Scientist: The target is the uncharacterized NAD(P)H oxidoreductase HI_1544 from Haemophilus influenzae: MNHLIIFAHPNSVRSFGRAIANRIEQISQENGVNVFFRDLYEMNFNPILSHEELQNANNGIIPEDIQQEHDFILQADLITLVYPLWWMGFPAILKGYLDRVLSHGFAYKTENGESVGLLKNKQMQQFITIGSNVDKYKEFGVDKSLNHCLINGLFNYCGIENVEFELFGDIHLIDDKARKAMIELAAQKTQAKLTALLKEKE

The starting design is a 74-residue minibinder: DRERERLREYEREFERRLRDAERRYRATARALRRARESGDDEEEEAELAALLSELYNAMMDLRFMLILVRQRLR

Predicted structure:
Amino acid sequence: MNHLIIFAHPNSVRSFGRAIANRIEQISQENGVNVFFRDLYEMNFNPILSHEELQNANNGIIPEDIQQEHDFILQADLITLVYPLWWMGFPAILKGYLDRVLSHGFAYKTENGESVGLLKNKQMQQFITIGSNVDKYKEFGVDKSLNHCLINGLFNYCGIENVEFELFGDIHLIDDKARKAMIELAAQKTQAKLTALLKEKE
Amino acid sequence: DRERERLREYEREFERRLRDAERRYRATARALRRARESGDDEEEEAELAALLSELYNAMMDLRFMLILVRQRLR
Repeated sequence: MNHLIIFAHPNSVRSFGRAIANRIEQISQENGVNVFFRDLYEMNFNPILSHEELQNANNGIIPEDIQQEHDFILQADLITLVYPLWWMGFPAILKGYLDRVLSHGFAYKTENGESVGLLKNKQMQQFITIGSNVDKYKEFGVDKSLNHCLINGLFNYCGIENVEFELFGDIHLIDDKARKAMIELAAQKTQAKLTALLKEKE
Repeated sequence: DRERERLREYEREFERRLRDAERRYRATARALRRARESGDDEEEEAELAALLSELYNAMMDLRFMLILVRQRLR
């Protein structure tokens, strides 16, 4: 059982997202699950898909740094993304990770004019911090737009059909008790996923 | 009607919260500069930097929510 955590936040010392990522890593370790932790900012991950890389992919030539990420993804049973919502999207470094890693022939292929996802049987979570109120997002339909563009609408294309997400808002306004409750909610959702996956492997 | 009154209430709330976040952002930025200049307390510096990024995200997001409310009021 392997849990891949992909974390993106420029504050390498402290952030609410880091607290979530650390807590779900701990949950996996307590369940005897191996964790691959990818802190994209700390890794100084190169987010730029070059022209040369596109050409090399047609010949089956994959950069060494991308091959490493492919190996983590292939081994993973659960993939969790933890990031702040910036400009209604992924932070640029995380978007660049997806651009380079989820390539044709690895994450999807074309078959009879149709796109076919290749990452079947993977579970995914996204824990997303937002700057305002979650109930207002839902009232204005912003959560549905995000699901389409960043979550199920995106990762279903790769064959990952069971994508769960949670939005965490008003972080700048809440006290330590409320912050801890949100972190424990992420822990509870992660525990539920691991419990279900461990039963399936029996 | 009730929908428009509710939207106007939301607009006022978001404007208040945005003004608050902007004030706190400026104050936090000043405190962080001072903490970095002194170098005396790395824990305080880290806490201020974390709060600054949260306030930045709040301002950006509240501005977006104001656009959505105002579009519906038109």

Where do they meet?

Colleague: The binder's second helix runs from target R14, past H172 and the loops bearing G131 and W86, to F140. Its first helix also reaches target K136, E139 and F140. Every structure and binding outcome here is computed, not measured.

Scientist: How is predicted binding affected by R24→H + E47→Y + R72→K?

Colleague: Negatively. The binder's arginines give up hydrogen bonds to the target backbone at H172 and F140, and position 47 loses its salt bridge to target R14. Histidine and lysine may lack arginine's reach.

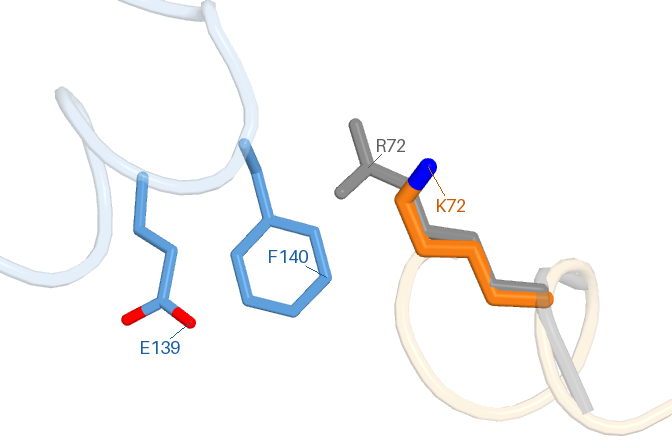
R72→K beside target E139 and F140, with the old side chain gray, the new one orange and target residues blue. These views use one predicted model apiece and draw its polar contacts as dashes; only those that persist from model to model count as bonds in the text.

Scientist: Describe the change in predicted affinity from A50→W + A58→Q + M65→L.

Colleague: It falls. Binder W50 and Q58 add contacts with target H172, but R24 loses its hydrogen bond there. Binder L65 only grazes target K136, Y137 and F140, where the longer, flexible methionine nestles.

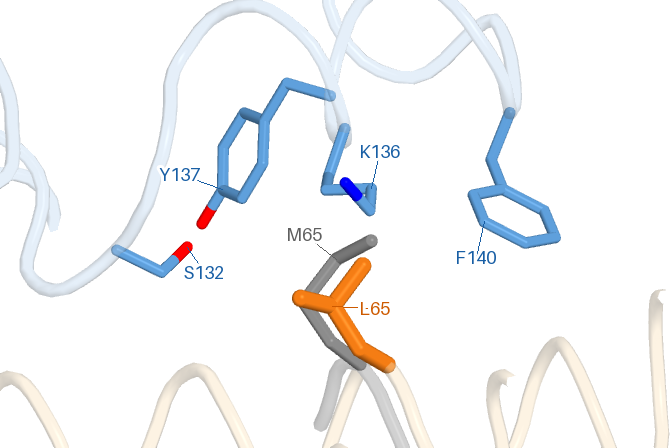
M65→L among target S132, K136, Y137 and F140.

Scientist: Should L7→D + F14→Y + R17→E be considered a gain-of-binding mutant?

Colleague: No, it's predicted to be neutral. On the first helix, D7 largely lets go of target F140, Y14 still rests against target K136, and position 17 stays peripheral. The parent sequence is unchanged.

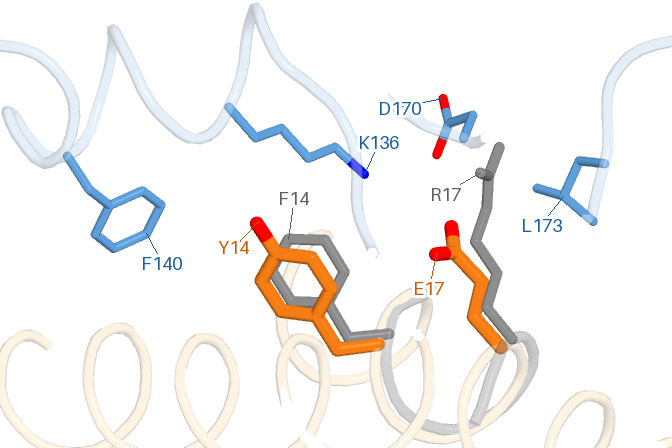
F14→Y + R17→E near target K136, F140 and L173.

Scientist: Were the binder to carry Y56→W + M60→Q + L62→Y, how would it fare?

Colleague: Better, by prediction, so this becomes the parent sequence. The larger W56 reaches target W86, while Q60 keeps only target W87. Y62 retains the contact with target S132 and adds packing and a hydrogen bond to H172. The bigger aromatics plausibly fill empty space, though none is tested alone.

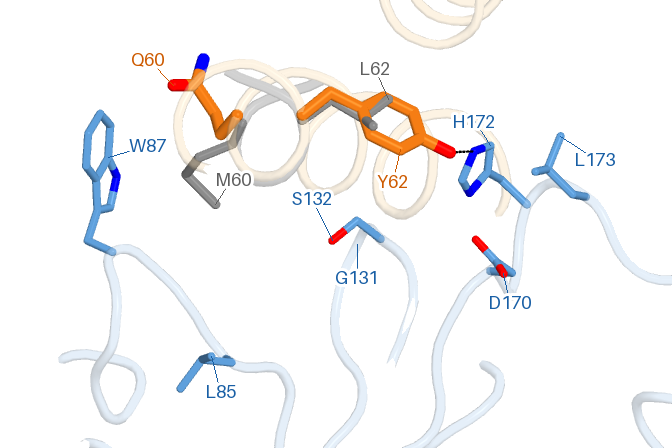
L62→Y + M60→Q with target W87, S132 and H172.

Scientist: Is A29→G + E47→A + N57→Q something I'd regret ordering?

Colleague: No, predicted binding improves slightly, and it's carried forward. One methylene longer than asparagine, Q57 hydrogen-bonds to the target backbone at L85 and T129 and lies against W86, I130 and G131. That may outweigh position 47's lost salt bridge to target R14. Position 29 is off the interface.

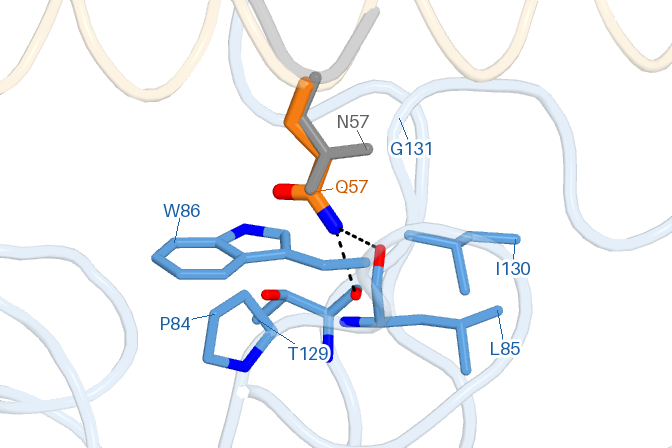
N57→Q among target L85, W86, T129 and G131.

Scientist: How does Y10→D + A47→E + Q57→M affect modelled binding?

Colleague: It doesn't, really, so the parent sequence stays. M57 forfeits the backbone hydrogen bonds but fits against target P84 and T129, perhaps compensating. D10 trades aromatic packing for a salt bridge to target K136, near the like-charged E139. E47 leans on target R14.

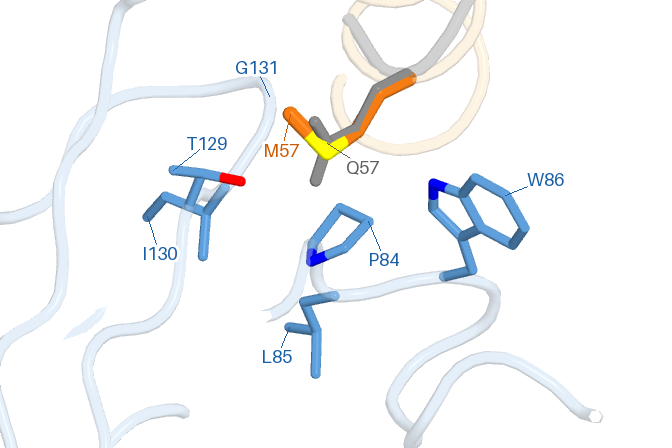
Q57→M among target P84, W86, T129 and I130.

Scientist: What happens to predicted affinity with Y10→D + A50→E + Q57→D?

Colleague: It drops. D10 again pairs with target K136, and E50 gains salt bridges to target R14 and R179. But D57 replaces glutamine's whole network with a hydrogen bond to target W86. A carboxylate may be costly between those uncharged residues.

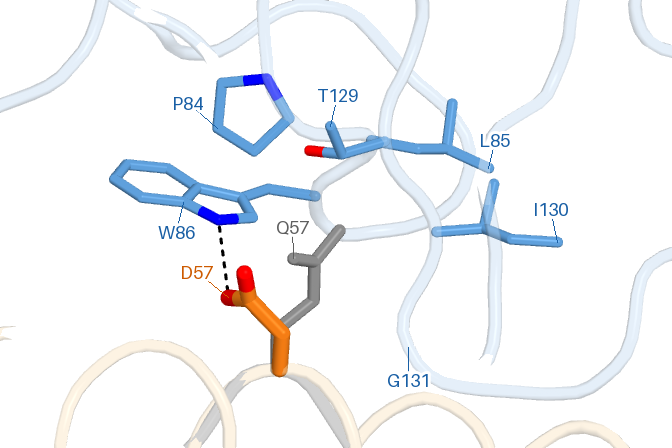
Q57→D beside target L85, W86 and T129.

Scientist: Does A46→Y + L55→N + F64→N count as a gain of binding?

Colleague: No, a predicted loss. Y46 picks up target N11, V13 and R14, but N55 pulls away from target H172, and N64 loses the packing against target M88 and V142. Small polar side chains probably cover those surfaces poorly.

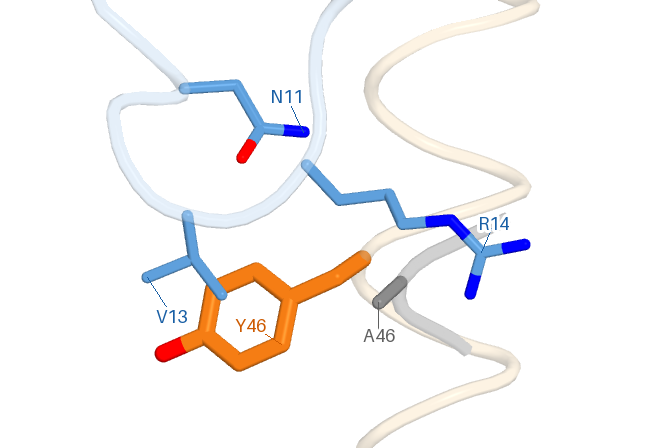
A46→Y beside target N11, V13 and R14.

Scientist: How would Y10→D + A47→E + Q57→D fare against the parent sequence?

Colleague: It's expected to do worse. E47 regains its salt bridge to target R14, but D57 again holds only target W86. This differs from the neutral M57 mutant solely at 57, so aspartate is the liability relative to methionine.

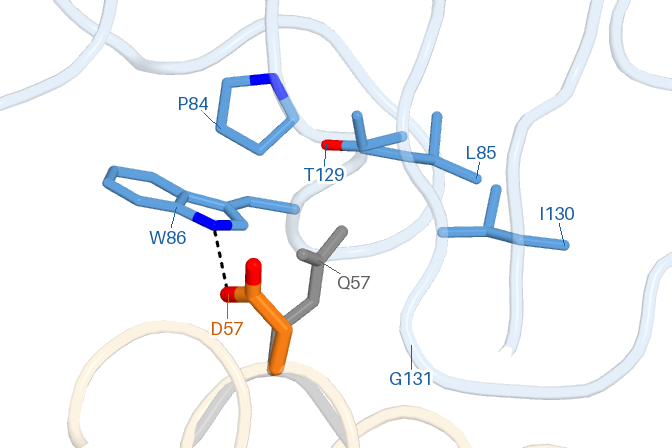
Q57→D with target W86, I130 and G131.

Scientist: Would I regret ordering A47→E + W56→Y + Q60→M?

Colleague: Probably; predicted binding worsens despite the restored salt bridge to target R14. M60 touches target W87 as glutamine does, but binder positions 56 and 57 both lose their packing against target W86, a plausible cause.

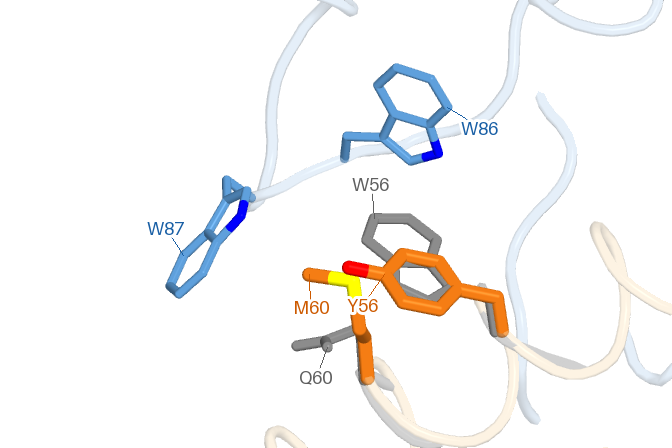
Q60→M + W56→Y near target W86 and W87.

Scientist: How is computed binding affected by Y10→D + A27→E + W56→Y?

Colleague: Negatively, though only slightly. D10 swaps tyrosine's contacts with target E139 and F140 for the K136 salt bridge, and position 27 stays clear. Y56 again misses target W86, suggesting that tryptophan's larger ring matters.

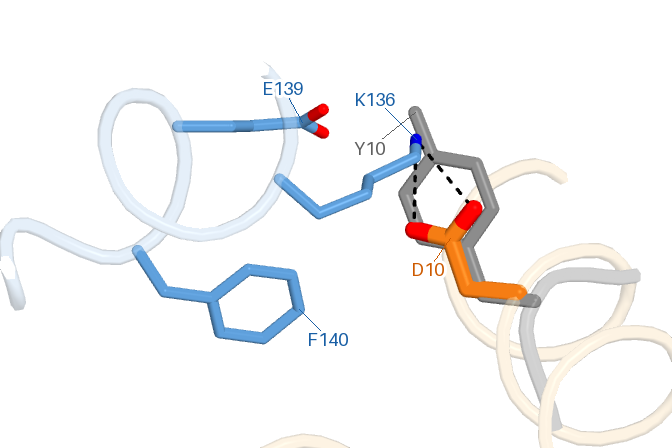
Y10→D beside target K136, E139 and F140.

Scientist: Describe how predicted affinity responds to Y10→D + A50→E + S53→D.

Colleague: It rises, giving a new parent sequence. Where alanine meets only target R14, E50 also reaches S15, hydrogen-bonds to the F16 backbone and forms a salt bridge with R179. D53 settles against target H9, which serine only brushes, and hydrogen-bonds to N11. D10 pairs with target K136, as it does in neutral and losing mutants, so I suspect the gain comes from 50 and 53.

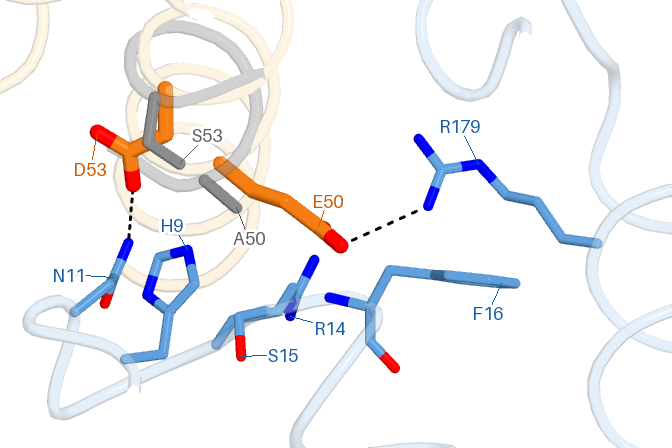
A50→E + S53→D among target H9, N11, R14, F16 and R179.

Scientist: Is L55→Q + Q60→F + V69→M a gain-of-binding mutant?

Colleague: No, it's predicted to lose binding. F60 sits more firmly against target W87 and M69 keeps target F140, but Q55 slips off target H172, and binder R24 loses its hydrogen bond there. As with asparagine, a polar residue at 55 seems a poor substitute for leucine.

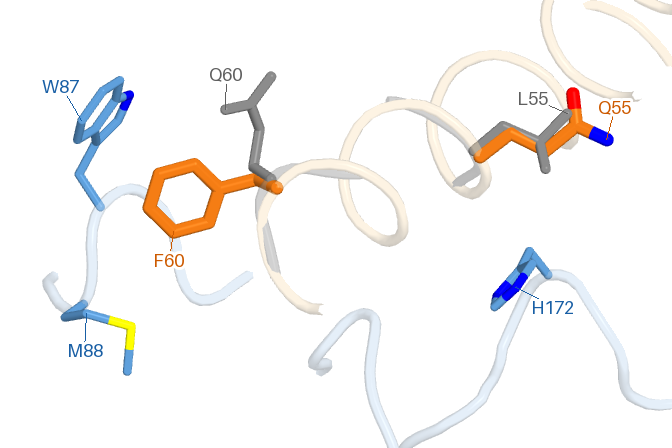
Q60→F + L55→Q with target W87, M88 and H172.

Scientist: Were the binder to carry E9→A + S38→A + Q57→D, how would it compare?

Colleague: Worse, by prediction. Positions 9 and 38 have no stable target contact before or after. D57 again abandons the target backbone at L85 and T129, and binder W56 loses target W86, so aspartate is the likely cause.

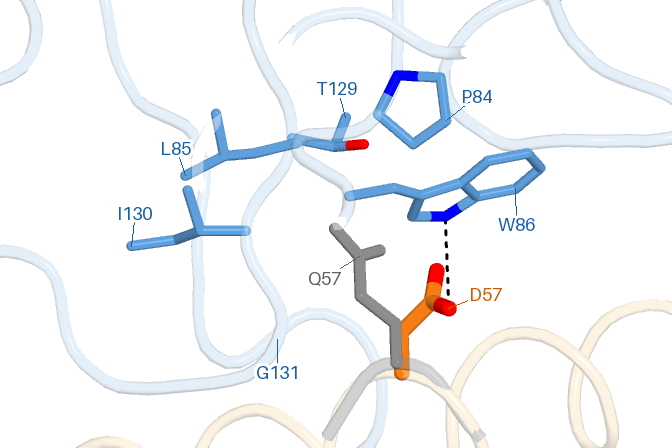
Q57→D near target L85, W86 and T129.

Scientist: Is R17→N + A47→R + Q57→T an order I'd regret?

Colleague: Not really; predicted binding is about level, and the parent sequence stays. N17 loses a faint contact with target L173, and R47 approaches the like-charged target R179. T57, like aspartate, only hydrogen-bonds to target W86, hinting that aspartate's problem is charge. Binder Q60 may also compensate through new contacts with target W86 and the W87 backbone.

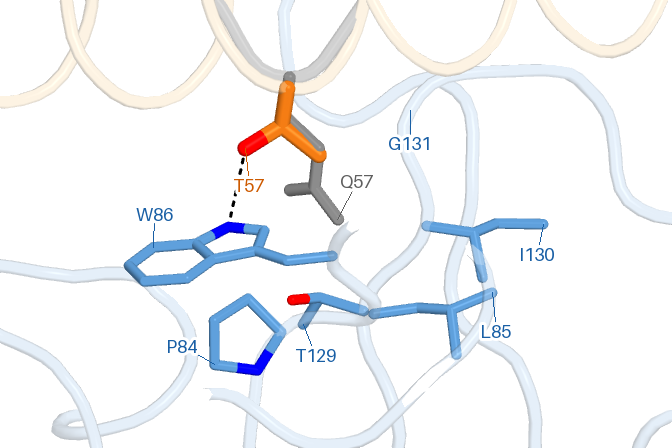
Q57→T among target L85, W86 and T129.

Scientist: How is predicted binding affected by A58→L + Y62→L + M65→S?

Colleague: Very negatively. L58 keeps target H172 but loses G131, L62 lets go of target S132 and H172, and little S65 gives up the packing against target K136, Y137 and F140. Together they appear to hollow out the middle of the interface, though their shares can't be separated.

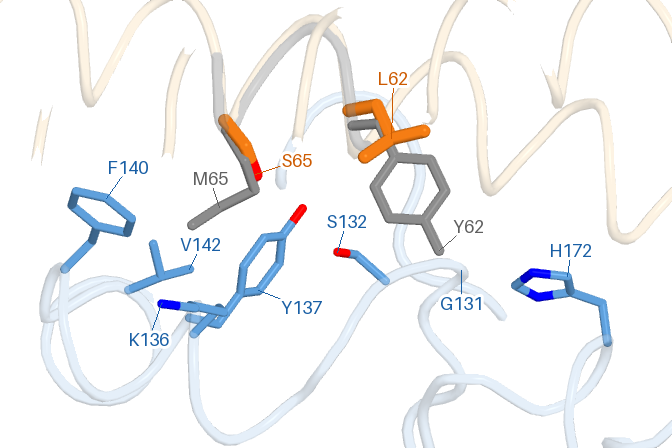
M65→S + Y62→L near target S132, Y137, F140 and H172.

Scientist: Which design comes out best overall?

Colleague: The one combining Y56→W + M60→Q + L62→Y, then A29→G + E47→A + N57→Q, then Y10→D + A50→E + S53→D. It has a confidently modelled interface and is predicted to bind far better than the start: DRERERLREDEREFERRLRDAERRYRATGRALRRARESGDDEEEEAALAELLDELWQAMQDYRFMLILVRQRLR

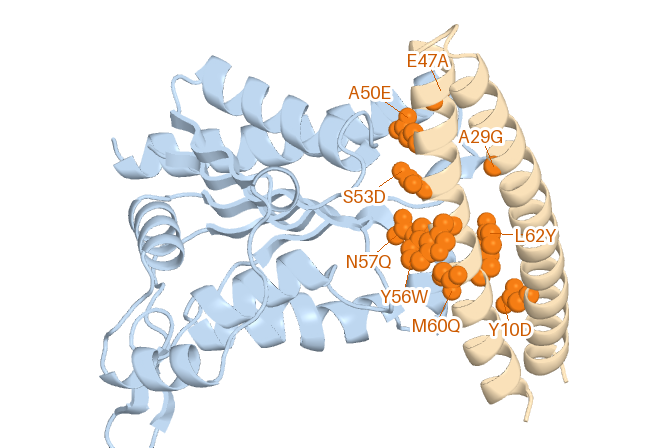
The final complex, with the target pale blue, the binder pale orange and side chains that differ from the start as orange spheres.

Scientist: So what does this target want from a binder?

Colleague: The predictions favor a second helix with substantial packing groups: tryptophan at 56 for target W86, leucine at 55 and tyrosine at 62 for target H172, phenylalanine at 64 for target M88 and V142, and methionine at 65 for target Y137 and F140. They favor acids at 50 and 53, facing target R179 and N11, and an uncharged residue at 57, where glutamine reaches the backbone but methionine and threonine appear tolerated. Binder R24 and R72 supply hydrogen bonds to the target backbone, and E54 and D61, never varied, add polar contacts.

They disfavor aspartate at 57 most clearly. With less certainty, since the mutations come in groups, they also disfavor polar residues at 55 and 64 and shorter side chains at 56, 62 and 65.